Client: The target is 2-amino-4-hydroxy-6-hydroxymethyldihydropteridine pyrophosphokinase from Phycisphaerae.

Target sequence: MVTHEPQQARDSQPAIHSAPGHVFVALGSNLGDREAHIYYALAELDRTPGVRVLRCSALHETEPVGGPPGQERYLNAVAELDTQAPPRELLALLLEIERRHGRTRGEPDAPRTLDLDLLLYREEAIARPELTIPHPRMWQRDFVLRPLAELCGEAGLRALRERWAGERGPACTST

Starting binder: RLSFFLDNPNEGQGYKAFQNLVKKYREFKKDPDAIKEPALLEFIKENIDDLEEMEKKLDELEQ

Co-folded model of the target and the binder:
Amino acid sequence: MVTHEPQQARDSQPAIHSAPGHVFVALGSNLGDREAHIYYALAELDRTPGVRVLRCSALHETEPVGGPPGQERYLNAVAELDTQAPPRELLALLLEIERRHGRTRGEPDAPRTLDLDLLLYREEAIARPELTIPHPRMWQRDFVLRPLAELCGEAGLRALRERWAGERGPACTST
Amino acid sequence: RLSFFLDNPNEGQGYKAFQNLVKKYREFKKDPDAIKEPALLEFIKENIDDLEEMEKKLDELEQ
């Protein structure tokens, strides 16, 4: 008789798999009351049964890539969640929060007022058309990496990069 | 419910968010039509009890 624990402990890195937290969401806004959109998204996450916000980075103001200056500047942050909601249910929650914030505009061509991206879900690797974790573009985005480093530290960010190194590009040495 | 904001273990950012939510709740109580973002107004209406608790805690902290 070897099993009397949940299936969470079946892989080679049980301490990381069993740790609460280590679910990271990126938040971004470049339209309307950007600060309010981010803080209220955090509050909506934290009030959802089975989801808690553990920490959030500072809000970082960044220039849009390739766009003109002015009202297109972003506020960006990263939050860490404590949740047992499966990744697909968490994604559905993020999409619903985005919809509520976009719905306040009501215009068909209006830009999105809030972007929510699931970056990391513990040690899970998911590659589906609607959901890819780790987020495939996070490693090239300073507006994600800088706030993420505030939460996990430079050593923690380095460990994450090493943990997922094979996913960031074609293997030059092996395949 | 709003444990991140009420417990405030994240120095600076959690407290700033806490102050912002209470400030908006005070504005709502004075004039609900002053809250122009519909997502914020909906959140306030759904969370009045928690927001009153947060306001009371902030008043105690400020003295």

Consultant: All the structures and outcomes here are computed predictions, with no experiment to confirm them.

Client: Does binding go down after the binder swap D33E?

Consultant: No, it is predicted to stay level. The binder's Asp33 lies in a loop with no lasting target contact, and the longer glutamate finds none either. The starting binder remains the template, meaning the best design so far, on which each swap is made.

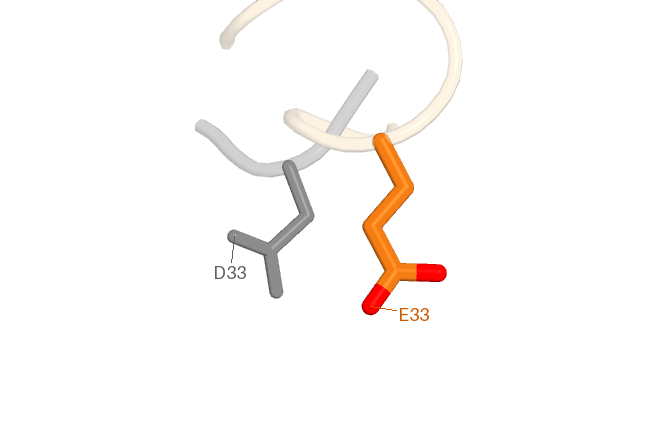
The D33E swap, with the old side chain gray and the new one orange; target residues, blue in close-ups, are too distant to appear here. Throughout, dashed lines are the polar contacts of just the one model drawn; only those that persist from model to model count as bonds in the text.

Client: Does E46D make the binder less effective?

Consultant: No, it is modelled as about equally effective. Glu46, in the binder's third helix, forms a salt bridge with the target's Arg47, which the shorter aspartate loses. That bridge appears dispensable, and the template stays.

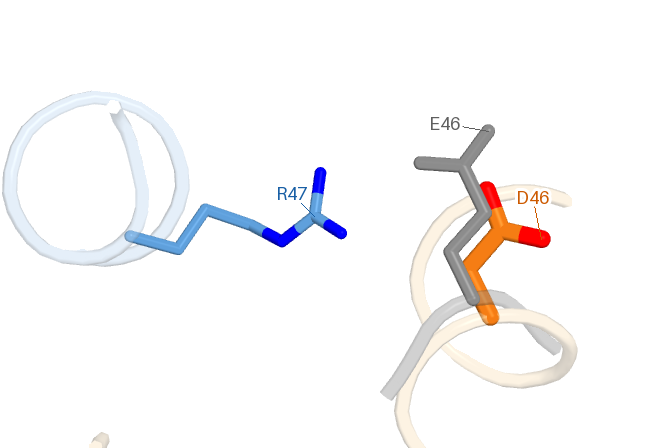
E46D beside the target's Arg47.

Client: How does F5L alter recognition of the target?

Consultant: Predicted recognition is essentially unchanged. Phe5, in the binder's first helix, rests against target Leu42 and Ala43, whereas leucine only grazes Ala43 and Asp46. The binder's Phe4 gains packing against target Asp46, which may compensate. The template keeps Phe5.

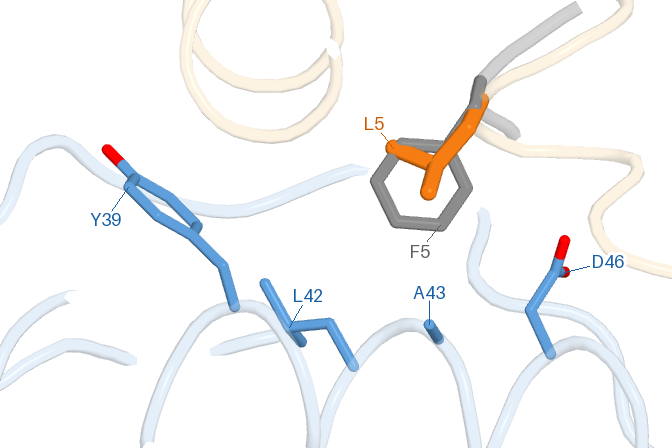
F5L with target residues Tyr39, Leu42, Ala43 and Asp46.

Client: Where does the N10Q design stand relative to the template?

Consultant: About level in predicted binding. Neither amide side chain holds a contact with the target from this binder loop. Elsewhere, binder Asn47 settles against target Arg47 without evident benefit, and the swap is not kept.

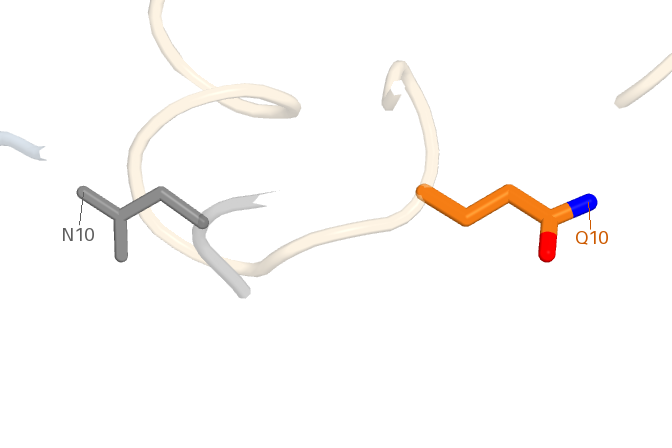
N10Q, with the old binder overlaid on the new pose and no target residue near enough to show.

Client: Does L21I improve binding?

Consultant: Yes, predicted binding improves. Leu21, in the binder's second helix, lies against target Tyr40, while isoleucine reaches both Tyr39 and Tyr40. Branching nearer the backbone seems to fit this aromatic pair better. Binder Asn20 also gains a hydrogen bond to target Glu35, although binder Ser3 loses its backbone hydrogen bond to target Asp46, and binder Phe5 leaves target Leu42. This design becomes the template.

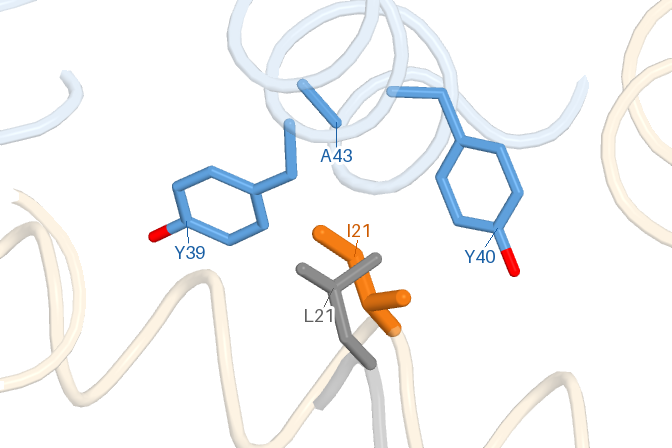
L21I with the target's Tyr39, Tyr40 and Ala43.

Client: Does binding drop with E37D?

Consultant: Yes, it is predicted to drop. In this template, the binder's loop residue Glu37 touches target Gly32 and His37, and hydrogen-bonds to His37 and the backbone of target Asp33. Aspartate holds only His37, and binder Leu40 loses contact with that histidine. The shorter acid may put its charge in a less suitable spot, and new packing elsewhere does not make up the difference. The template stands.

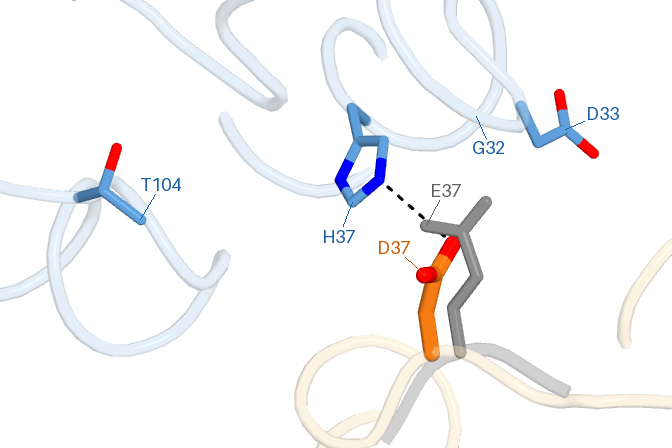
E37D near target Gly32, Asp33, His37 and Thr104.

Client: Does A39L leave the binder less effective?

Consultant: Yes, less effective in the predictions. Ala39, in the binder's third helix, sits against target His101, and leucine extends to Arg100 too. However, target His37 loses its hydrogen bond from binder Glu37 and its packing with binder Leu40. Although binder Lys24 gains contacts, the extra bulk probably shifts how the helix sits. Alanine stays.

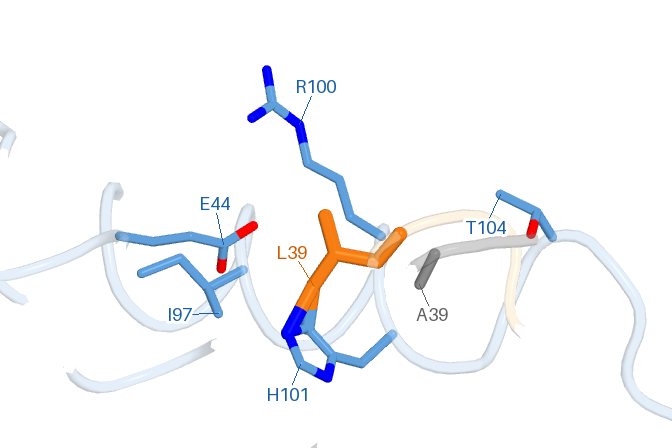
A39L among target residues including Arg100 and His101.

Client: What does E37A do to recognition?

Consultant: Predicted recognition improves greatly. Alanine gives up the glutamate's hydrogen bonds and merely brushes target His37, so the local contacts do not explain the gain. Farther away, binder Leu2 and Phe4 gain packing against target Ala43 and Leu54 respectively, and binder Ser3 recovers its backbone hydrogen bond to target Asp46.

Since both acids fare worse than alanine, a negative charge near target Asp33 may cost more than its hydrogen bonds repay, and removing it may let the binder seat better. The template now carries L21I and E37A.

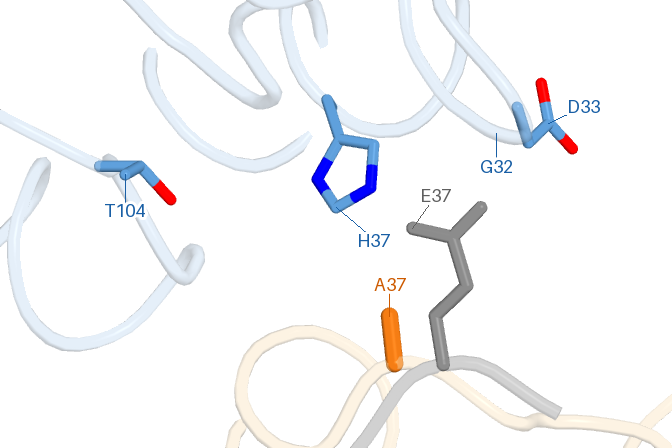
E37A near the target's Gly32, Asp33, His37 and Thr104.

Client: How does the Q13R design compare with that template?

Consultant: It falls behind in modelled binding. Gln13, in the binder's second helix, lies along target Cys56, Ser57 and Ala58. Arginine keeps those contacts and adds a salt bridge to target Glu150, so the contacts leave the decline unexplained. Confining a long, charged side chain may cost more than the bridge returns. Gln13 is retained.

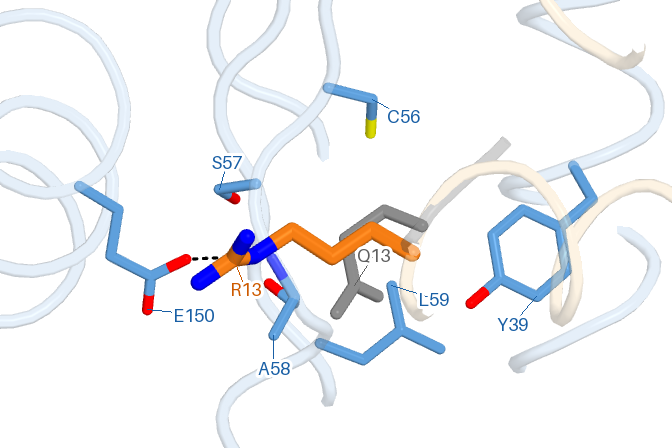
Q13R with target residues including Cys56, Ser57, Ala58 and Glu150.

Client: Does L40I strengthen binding?

Consultant: No, it is predicted to be roughly neutral. Leu40, in the binder's third helix, nestles against target Ala36, His37 and Tyr40, and isoleucine does likewise. This patch seems to accept either hydrophobic shape. The template keeps leucine.

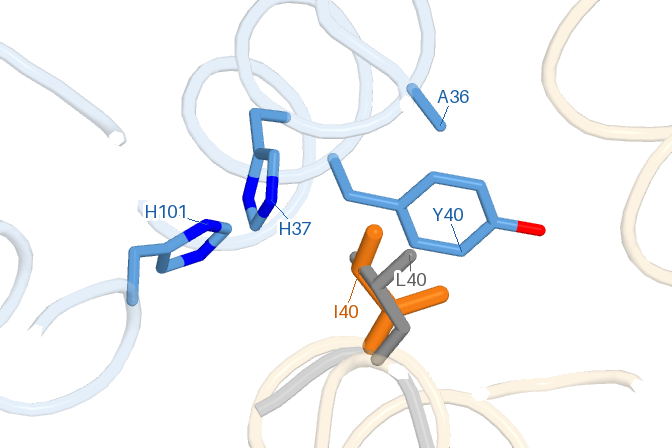
L40I with target Ala36, His37, Tyr40 and His101.

Client: Does binding go down after L40S?

Consultant: Yes, predicted binding falls sharply. The small, polar serine loses target Ala36 and Tyr40 and scarcely reaches His37. Binder Phe43 also comes away from target Ala43 and Arg47. A new salt bridge from binder Glu46 to target Arg100 does not rescue the design, which is set aside. With isoleucine tolerated, the likely requirement here is hydrophobic bulk.

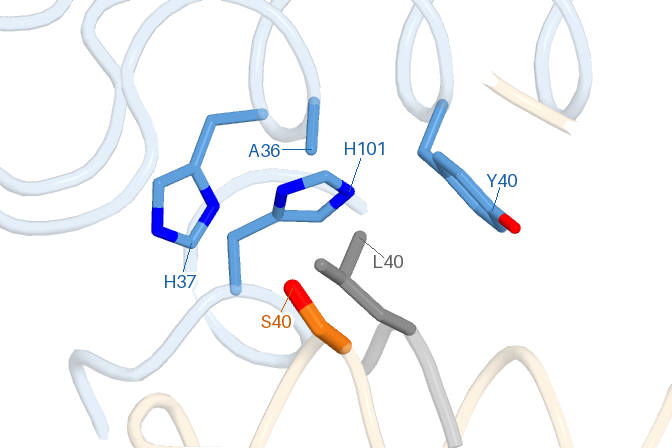
L40S with target Ala36, His37, Tyr40 and His101.

Client: Does I21K render the binder less effective?

Consultant: Yes, it is expected to be far less effective. Binder Ile21 packs against target Tyr39 and Tyr40, and its backbone hydrogen-bonds to Tyr40. With lysine, the binder cannot be placed reliably, so its contacts are unknown. Burying a charge against those rings is plausibly the problem. Ile21 stays.

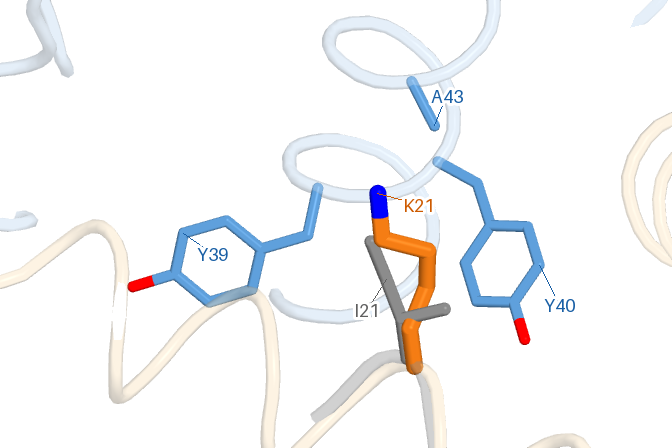
The I21K variant overlaid on the template's pose, with target Tyr39, Tyr40 and Ala43.

Client: How does N20Y change recognition?

Consultant: Computed recognition becomes much worse. Asn20, in the binder's second helix, hydrogen-bonds to target Glu35 and touches both it and Tyr39. Tyrosine bonds to target Asp33 instead and adds packing against Ala36. The ring may be too large for the site, or the bond to Glu35 may matter more than its replacement. The template is unchanged.

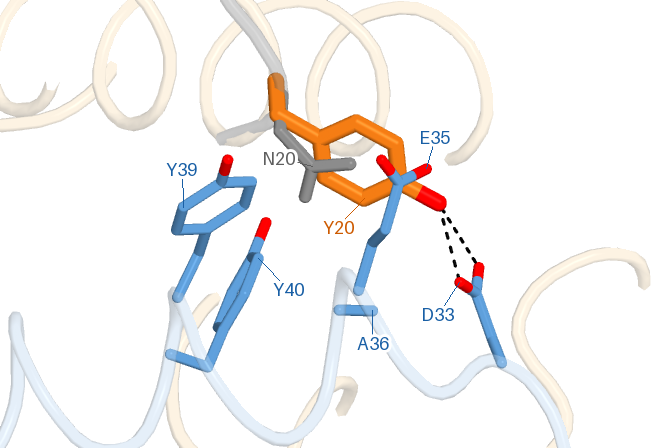
N20Y among target Asp33, Glu35, Ala36, Tyr39 and Tyr40.

Client: Where does K24Q stand against the template?

Consultant: Far behind in predicted binding. Lys24, in the binder's second helix, lies across target Ala36 and Tyr40 and forms a salt bridge with target Asp33. Glutamine keeps Tyr40 but loses Ala36 and offers Asp33 only a neutral partner for hydrogen bonding. Lysine's charge and long hydrocarbon stem probably both help, and a new hydrogen bond from binder Gln13 to target Tyr39 is no substitute. Lys24 stays.

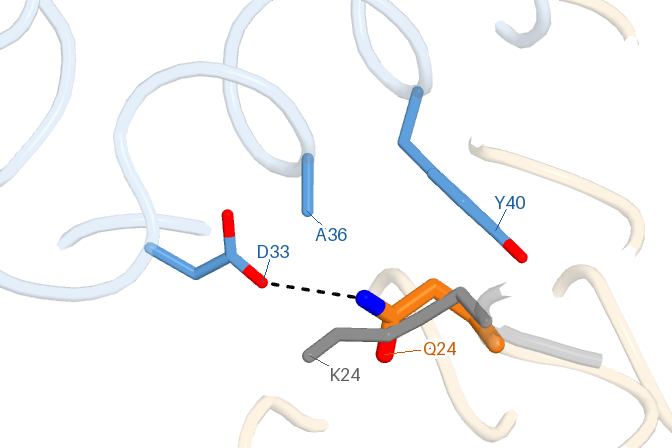
K24Q with the target's Asp33, Ala36 and Tyr40.

Client: Does I21N improve binding?

Consultant: No, it makes predicted binding much worse. Asparagine keeps the backbone hydrogen bond and packing with target Tyr40 but lets go of Tyr39. Binder Leu2, Ser3 and Phe4 also lose the contacts gained with E37A. Alongside leucine and lysine, this suggests the position needs a nonpolar side chain, ideally one that meets both rings. The swap is dropped.

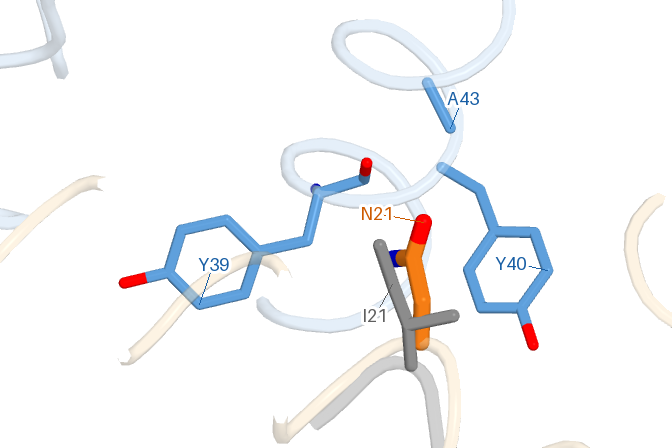
I21N beside target Tyr39, Tyr40 and Ala43.

Client: Does binding weaken with N20F?

Consultant: Yes, it is predicted to weaken. Phenylalanine touches target Glu35, Ala36 and Tyr39 but cannot supply asparagine's hydrogen bond to Glu35, and binder Ile21 loses target Tyr39. Both aromatic swaps thus point toward a small polar residue here. The template keeps Asn20.

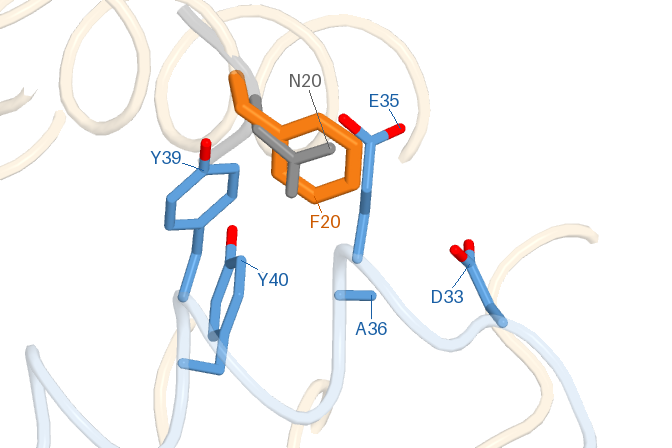
N20F among target Asp33, Glu35, Ala36, Tyr39 and Tyr40.

Client: Which design is best overall?

Consultant: The one carrying L21I and E37A. It is predicted to bind far better than the starting binder, and its interface is modelled with confidence.

Its sequence: RLSFFLDNPNEGQGYKAFQNIVKKYREFKKDPDAIKAPALLEFIKENIDDLEEMEKKLDELEQ

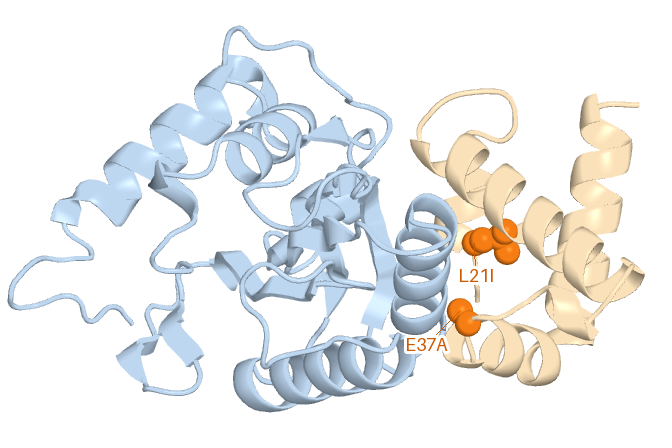
The whole final complex, with the target pale blue, the binder pale orange, and the L21I and E37A side chains as orange spheres.

Client: What does this target want from a binder?

Consultant: The predictions favor hydrophobic packing around the target's Tyr39 and Tyr40. On the binder, that means isoleucine at 21 and leucine or isoleucine at 40, with Ala17, Phe43 and Ile44 alongside, though those three are not varied. At the edge of this patch, they favor binder Lys24 pairing with target Asp33, and binder Asn20 hydrogen-bonding to target Glu35.

Binder Leu2 through Phe5 extend the interface over target Leu42, Ala43, Asp46 and the strand from Arg52 to Cys56, with leucine tolerated in place of Phe5. Binder Gln13 covers target Cys56 to Ala58, and alanine is the best residue tried at binder positions 37 and 39.

In the binder, the predictions argue against polar or charged residues at 21, a small polar one at 40, aromatics at 20, acids at 37, added bulk at 39, arginine at 13 and loss of the charge at 24. They also caution against trusting added contacts alone: a design can gain a salt bridge and fare worse, or shed hydrogen bonds and fare much better.